The target was the transcription antitermination protein NusB from Candidatus Coatesbacteria.

Target sequence: MTRRRLARESALQMLYQAELAGADGVRESYWSTRFPHPEVVEFADRLVERYFADPERIDGLVRENLENYRLERLGHIERALLRAALAEMLEGETPARVVIDEAVEIGRDYAGEEAVAIVNAVLDRAARKLGLL

Starting binder sequence: SYEELYEEFVEKMASGESKKLTKSEEDEVIDEFEEDIEEMREELEEEEDEDDETREEAREELKELVLELLEFEKDLRRAR

Computed backbone of the complex, before any changes:
């Protein structure tokens, strides 16, 4: 597993944890028992911090691109994954196609093929609206 | 109480380990656990007489429990 893949999975896990157990102290708690390479911590923390800098913007992008779904009806894994992926997309350092491909693979691993379809559709639409594809 | 809810949660998760479930059954199981987490959060914050250190320890414990739930959910989906 690459450092970037591990960092994206860590961001997903922190965002999942934050939604269900509360956001306060999540990053400190998450890293207190995990000791990956510092680049993993730095990358994952940037994604999580970007989400919490403007969660309404990122959640808005998800809602706009769900079409017939409501955000509250998505599974918590899918929600956390979309939040992390959009945070990475908005950062602008990783090409959007790479972000989408990584999110689809993580979604397949964590939540199965139904998650793949929704994650791919939402992120592709969001990337196109943002002019990143 | 928070302690009773915590112990029941751990027991339910342990009893469901490694089961093969349909998609519908998985969704029901996960929904129940997520509802249990919310109930535990509410119980934890409603206990006015508990000291701050004890409450903070429970919050940390709950954060770790949520990550165990995430791994449990992932394992269920991979077993299908």

All structures and effects on binding described here came from computation, and none was measured experimentally.

The first variant carried E60Q and R78E in helix 3 of the binder and ranked far worse than the starting design. Q60 preserved the hydrogen bond to target S29, but the salt bridge from position 78 to target D109 disappeared. Placing a negative charge near that aspartate was the likelier cause, although the replacements were not tested separately.

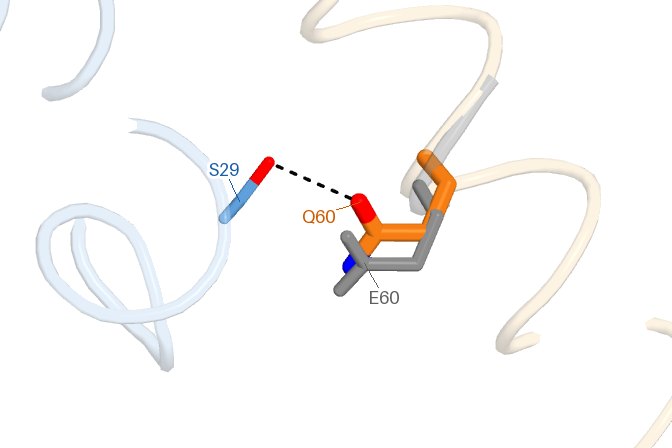
E60Q beside target S29, with the old side chain in gray, the new one in orange and target residues in blue. In every panel, a dashed line is a polar contact in that particular model; some don't hold up in repeat predictions, and the text doesn't count them.

With E34F and L67A, predicted affinity was lower than for the starting design. In helix 2, F34 still lay against target L20 and H76 and reached Y16, but could not supply the glutamate's hydrogen bond to H76. L67 had covered target Q13, Q17 and Y30, whereas alanine only grazed Q17. Either loss could have outweighed the added aromatic contact.

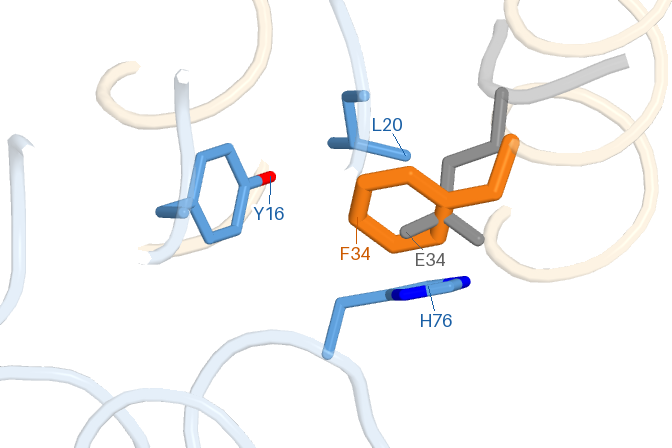
E34F with target Y16, L20 and H76.

A variant combining R41H, E64G and L70F also ranked worse. H41 stayed against target A21 and added a hydrogen bond to its backbone. F70 retained the leucine's contacts with target Q13, Y16, I77 and Y110 and extended to L12, while position 64 remained peripheral. The contacts did not explain the decline; glycine may have destabilized helix 3, or the ring may have fitted poorly.

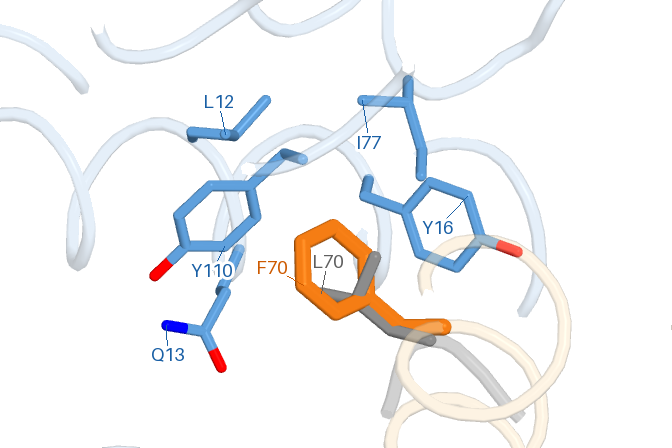
L70F among target L12, Q13, Y16, I77 and Y110.

L70I together with R77H lowered predicted affinity. Isoleucine, which branches closer to the backbone than leucine, lost contact with target I77. H77 formed hydrogen bonds to the backbone of target Y110 and G112, but gave up the arginine's salt bridge to target E78 and its bond to the A111 backbone. These new bonds, and another from binder R41 to the target E19 backbone, apparently did not compensate.

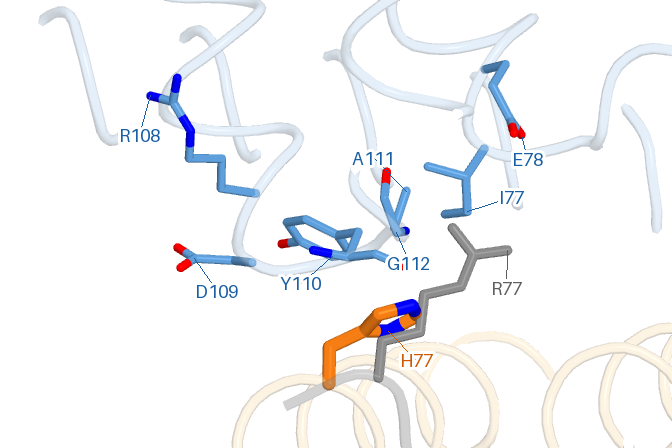
R77H with target I77, E78 and the segment from R108 to G112.

The combination of L67F, L70D and K74Y ranked far worse. No reliable binding arrangement emerged, so new contacts could not be assigned. L70 had occupied a largely nonpolar site lined by target Y16, I77 and Y110, where burying an aspartate would be costly. Larger rings at binder positions 67 and 74, formerly beside target Y30 and Y110 respectively, may have added crowding.

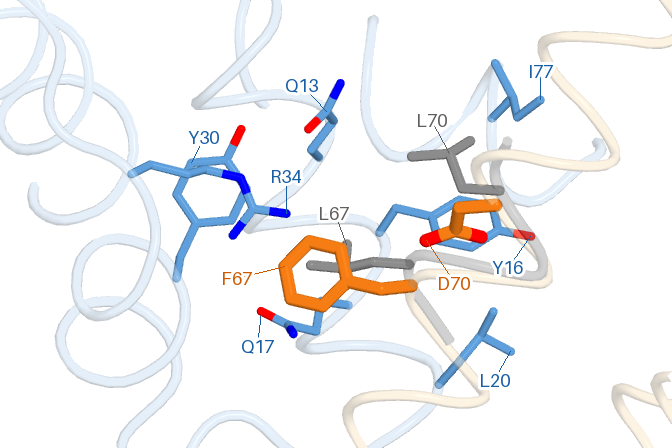
L70D and L67F laid onto the earlier design's pose, with target Q13, Y16, Q17, L20, Y30, R34 and I77.

Predicted affinity was much lower with K23M, L70Y and R77Y, and the binder's placement was again uncertain. The replacements removed positive charges next to target E114 and E78, and introduced a bulky, hydroxyl-bearing ring where leucine had met target Y16 and I77. Their individual effects could not be distinguished.

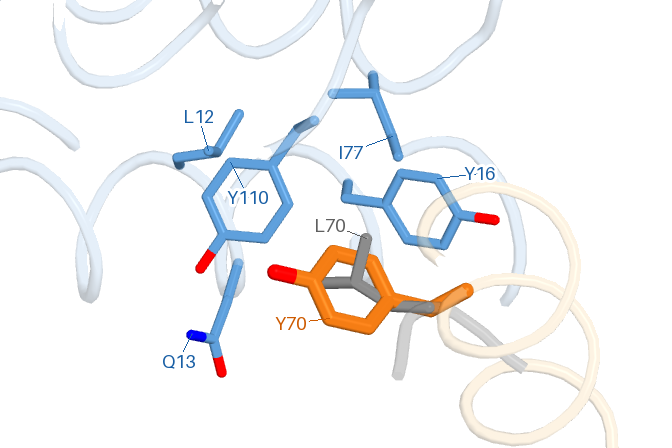
L70Y with target L12, Q13, Y16, I77 and Y110.

Pairing E64W with L70I gave a variant that ranked far worse. The previously marginal position 64 now rested against target T33, but I70 reached only target Q13 and Y16, losing I77 and Y110. New contacts elsewhere, including a salt bridge from binder K74 to target E9, suggested a shifted helix. Both isoleucine variants had lost target I77, consistent with leucine's shape suiting this site better.

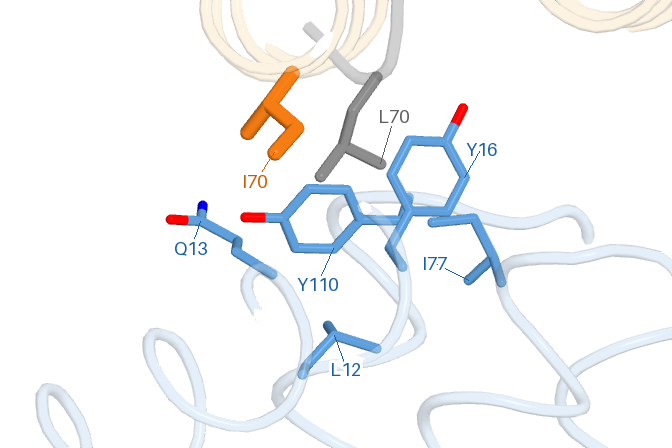
L70I with target L12, Q13, Y16, I77 and Y110.

E17Q, S24A and D27R left predicted affinity essentially unchanged. These binder positions, the first in helix 1 and the others in helix 2, had made no persistent contact with the target. Afterwards, only R27 brushed target G75 and E78, which probably explained the tolerance. The starting sequence remained the best design so far.

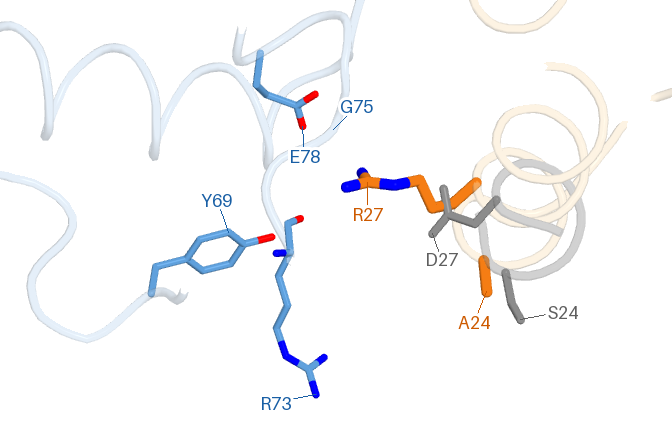
D27R and S24A with target Y69, R73, G75 and E78.

The variant with V66Y and K74V ranked worse. The compact V66 had fitted against target Y16, Q17, L20 and A21, whereas tyrosine touched only L20 and A21. V74 still met target Y110, but binder R41 lost target A21 and binder L70 lost Y110. The large ring may have pushed the surfaces apart.

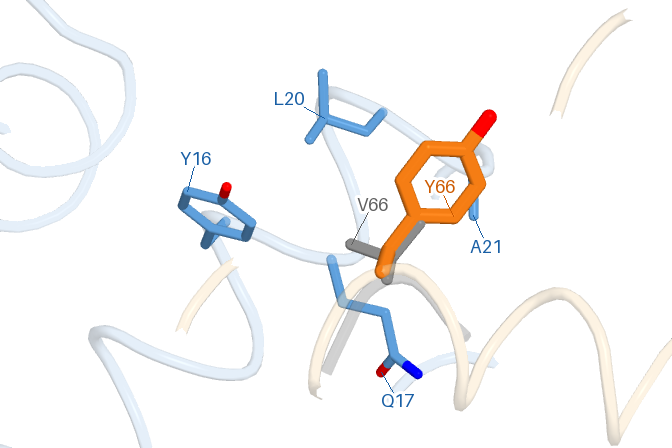
V66Y with target Y16, Q17, L20 and A21.

Predicted affinity also fell with E34D, V66A and K74N. The shorter D34 kept the hydrogen bond to target H76 but no longer reached L20, and A66 retained only target Q17. N74 stayed beside target Y110. Although binder K63 gained contacts with target A21 and V26, reduced coverage of the nonpolar L20 was a plausible cause.

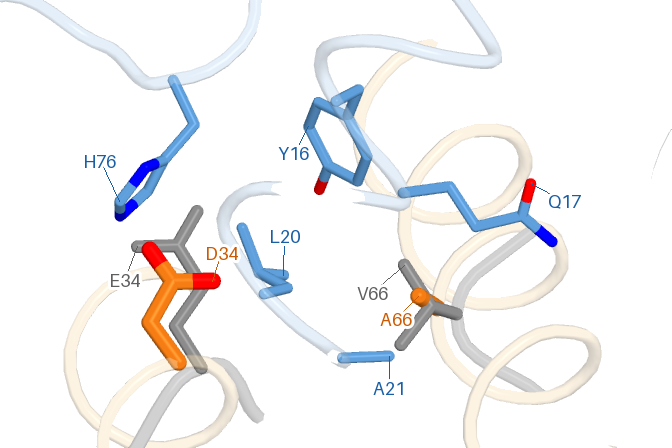
V66A and E34D with target Y16, Q17, L20, A21 and H76.

Introducing E34R, R41K and K74I made the design rank far worse. R34 remained next to target H76 but lost both the hydrogen bond and the contact with target L20. K41 exchanged contact with target A21 for a hydrogen bond to the L20 backbone. I74 still touched target Y110, while binder L70 lost it and binder L69 gained target Y16. Arginine may have been a poor partner for H76 because it cannot accept a hydrogen bond through its side chain.

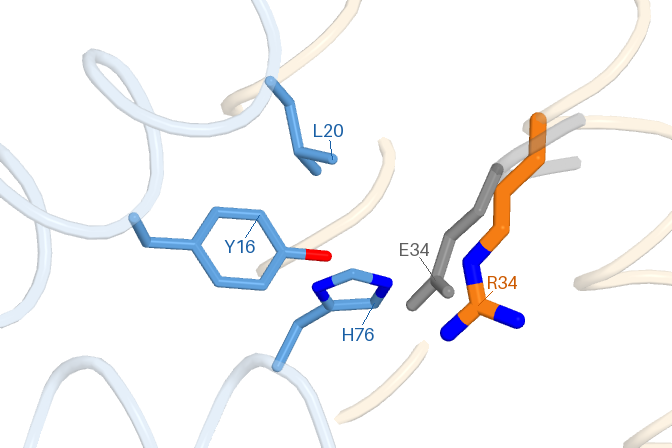
E34R with target Y16, L20 and H76.

With E34Q, R41H and K74R, predicted affinity was higher, and this variant became the best design so far. Q34 kept the glutamate's reach to target L20 and its hydrogen bond to H76, and added a bond to target Y16, as suits an amide that can both donate and accept. H41 again bonded to the target A21 backbone. R74 stayed against target Y110 and formed a salt bridge with D109. Each replacement added a polar interaction, so none could be credited alone.

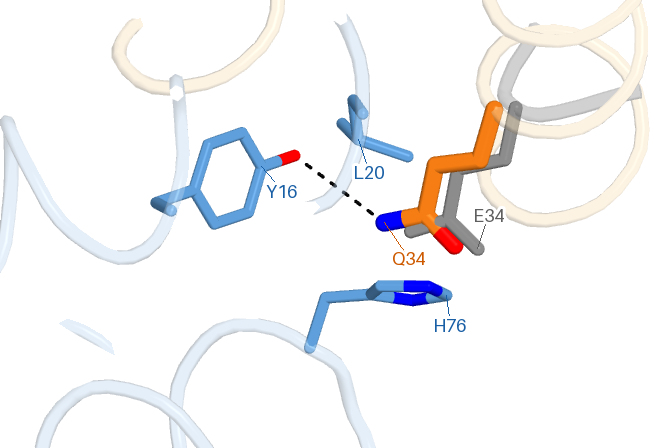
E34Q with target Y16, L20 and H76.

Adding E38V and K63L produced a variant that ranked better still, and both were carried forward. V38 offered target L20 a nonpolar neighbor in place of a charged one. L63 preserved the contact and backbone hydrogen bond with target Q17, and traded the lysine's bond to the target D24 backbone for contact with V26. Binder R59 now bonded to the backbone of target A21, G22 and D24. Better nonpolar matching and this hold on the loop may both have helped.

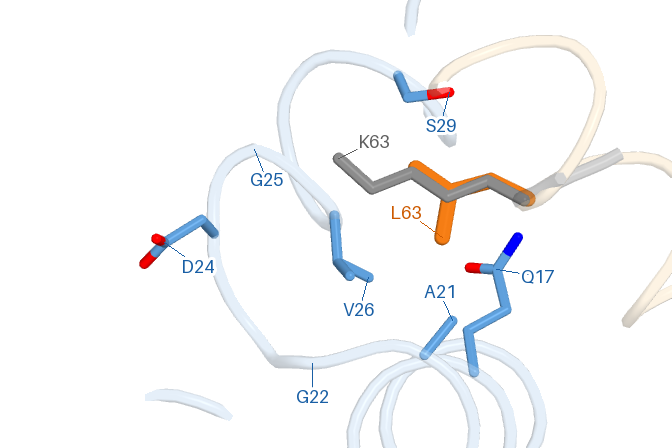
K63L with target Q17, A21, G22, D24, G25, V26 and S29.

Relative to this new best design so far, L69R, E73Q and R74P ranked far worse and yielded no dependable model of the complex. L69 had only skimmed target Y16 and L20, while E73 had bonded to Y16 and touched target I77. Proline necessarily removed the salt bridge from position 74 to target D109 and probably disrupted helix 3.

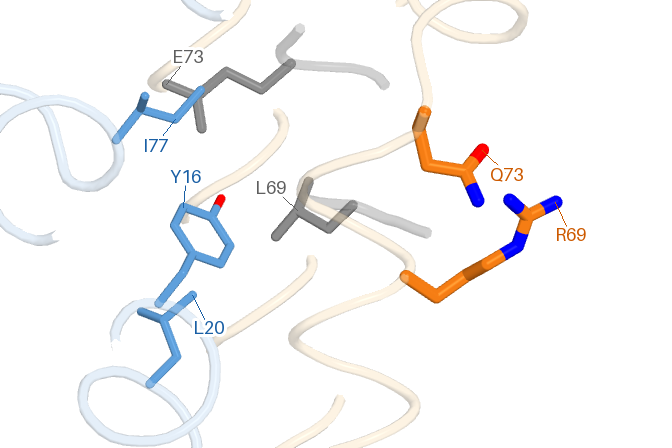
L69R and E73Q laid onto the earlier design's pose, with target Y16, L20 and I77.

L70H, R77L and R78K sharply lowered predicted affinity, leaving the binding mode unresolved. A polar ring replaced the leucine that had sat against target Q13, Y16 and I77, and L77 could not form the salt bridge to target E78. K78 conserved the charge that had paired with target D109, but its effect could not be separated from the others.

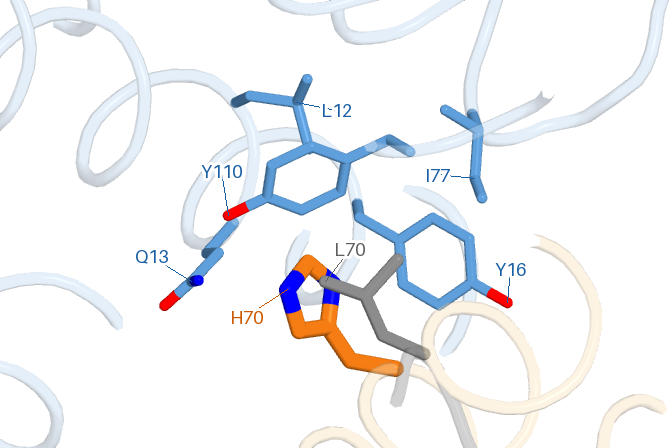
L70H laid onto the earlier design's pose, with target L12, Q13, Y16, I77 and Y110.

The pair R59K and L63E ranked far worse than the best design so far. K59 bonded to the backbone of target D24 but not A21 or G22, consistent with lysine spanning fewer acceptors than arginine. E63 kept target Q17 and gained a hydrogen bond to S29, but lost V26. Its negative charge may also have been unfavorable near target D24.

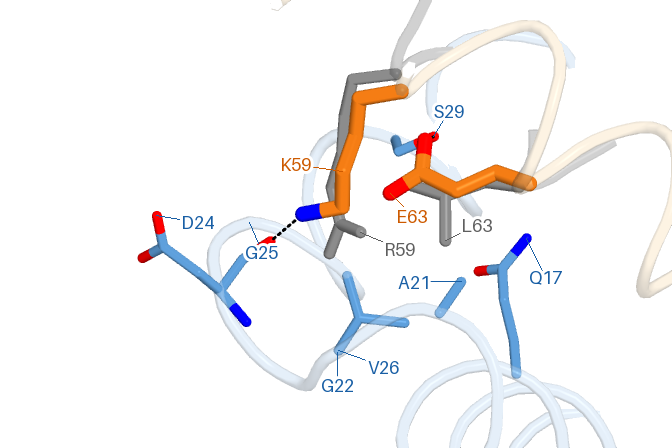
L63E and R59K with target Q17, A21, G22, D24, G25, V26 and S29.

Predicted affinity was far lower for L63F, L69F and L70A, and the binder could not be positioned with confidence. Alanine probably left a gap where L70 had met target Y16 and I77. The phenylalanines may have crowded target Q17 and V26 at position 63, or Y16 and L20 at position 69.

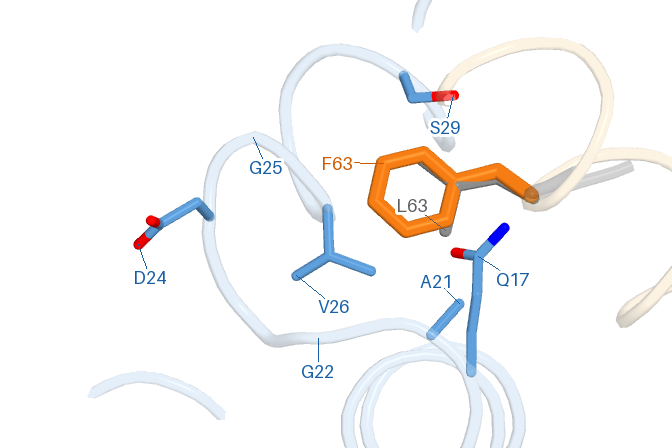
L63F with target Q17, A21, G22, D24, G25, V26 and S29.

R59K combined with L70F likewise ranked far worse. K59 retained bonds to the backbone of target A21 and D24 but lost G22. F70 added target L12 and Y110 to the leucine's contacts, and binder R77 bonded to the target A111 backbone, yet binder R74 and R78 both lost their salt bridges to target D109. The ring may have displaced that end of the helix, although R59K had also featured in an earlier large decline.

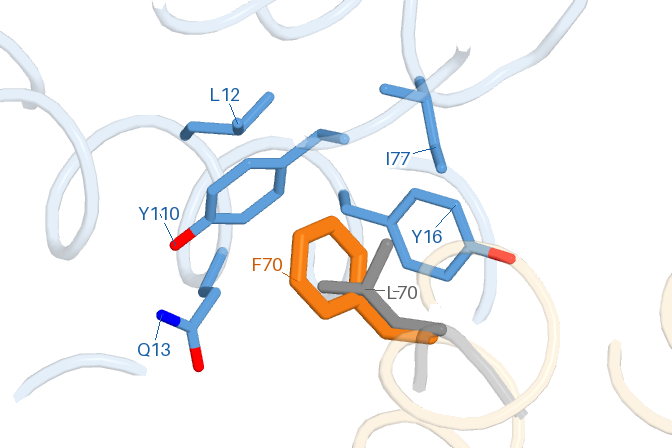
L70F with target L12, Q13, Y16, I77 and Y110.

A variant carrying L70K, R77V and R78K had much lower predicted affinity and no well-defined bound position. Lysine brought a charge to the site beside target Y16 and I77, and valine removed the partner of target E78. These changes seemed likelier causes than the conservative replacement next to target D109.

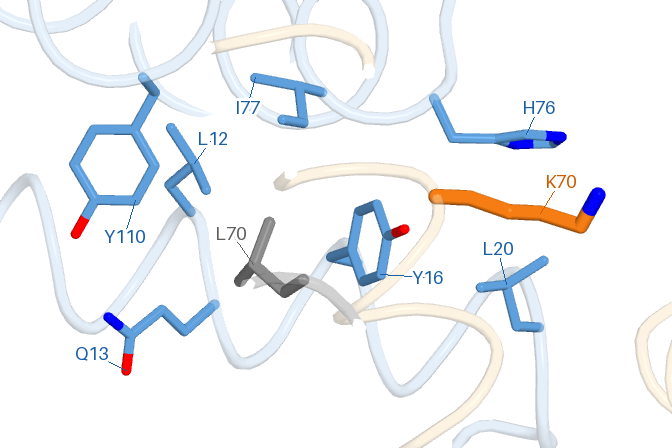
L70K laid onto the earlier design's pose, with target L12, Q13, Y16, L20, H76, I77 and Y110.

The best design overall carried E34Q, E38V, R41H, K63L and K74R. It ranked better than the starting design, and its interface was predicted with confidence.

Final binder sequence: SYEELYEEFVEKMASGESKKLTKSEEDEVIDEFQEDIVEMHEELEEEEDEDDETREEAREELLELVLELLEFERDLRRAR

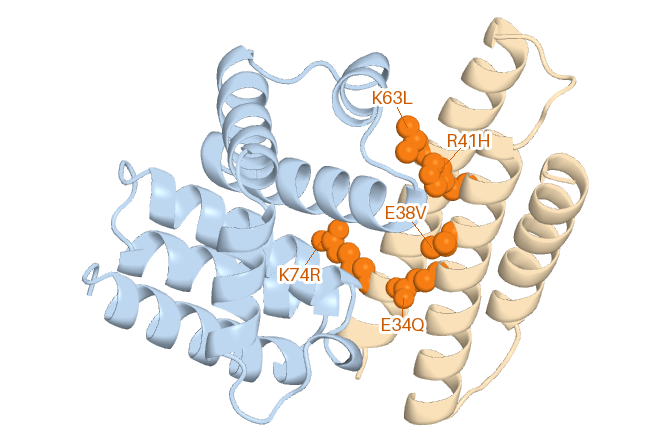
The final complex, with the target in pale blue, the binder in pale orange and side chains that differed from the start as orange spheres.

The predictions favored a center of medium-sized aliphatic side chains: binder L63 against target Q17 and V26, V66 against Y16, Q17 and L20, L67 against Q13, Q17 and Y30, and L70 against Q13, Y16 and I77. Binder I37 and V38 covered target L20. Every variant that replaced V66, L67 or L70 ranked worse, although each carried other replacements too.

Around this center, the predictions favored glutamine at binder position 34 beside target Y16 and H76, with E73 also bonding to Y16, and H41 and R59 as donors to the target backbone from A21 to D24. They also favored positive charges facing the acidic residues, with binder R74 and R78 at target D109, R77 at target E78 and K23 at target E114. The changes to avoid, on these predictions, were aromatic, charged or undersized residues in the center, loss of the arginines at the rim, and proline or glycine within helix 3.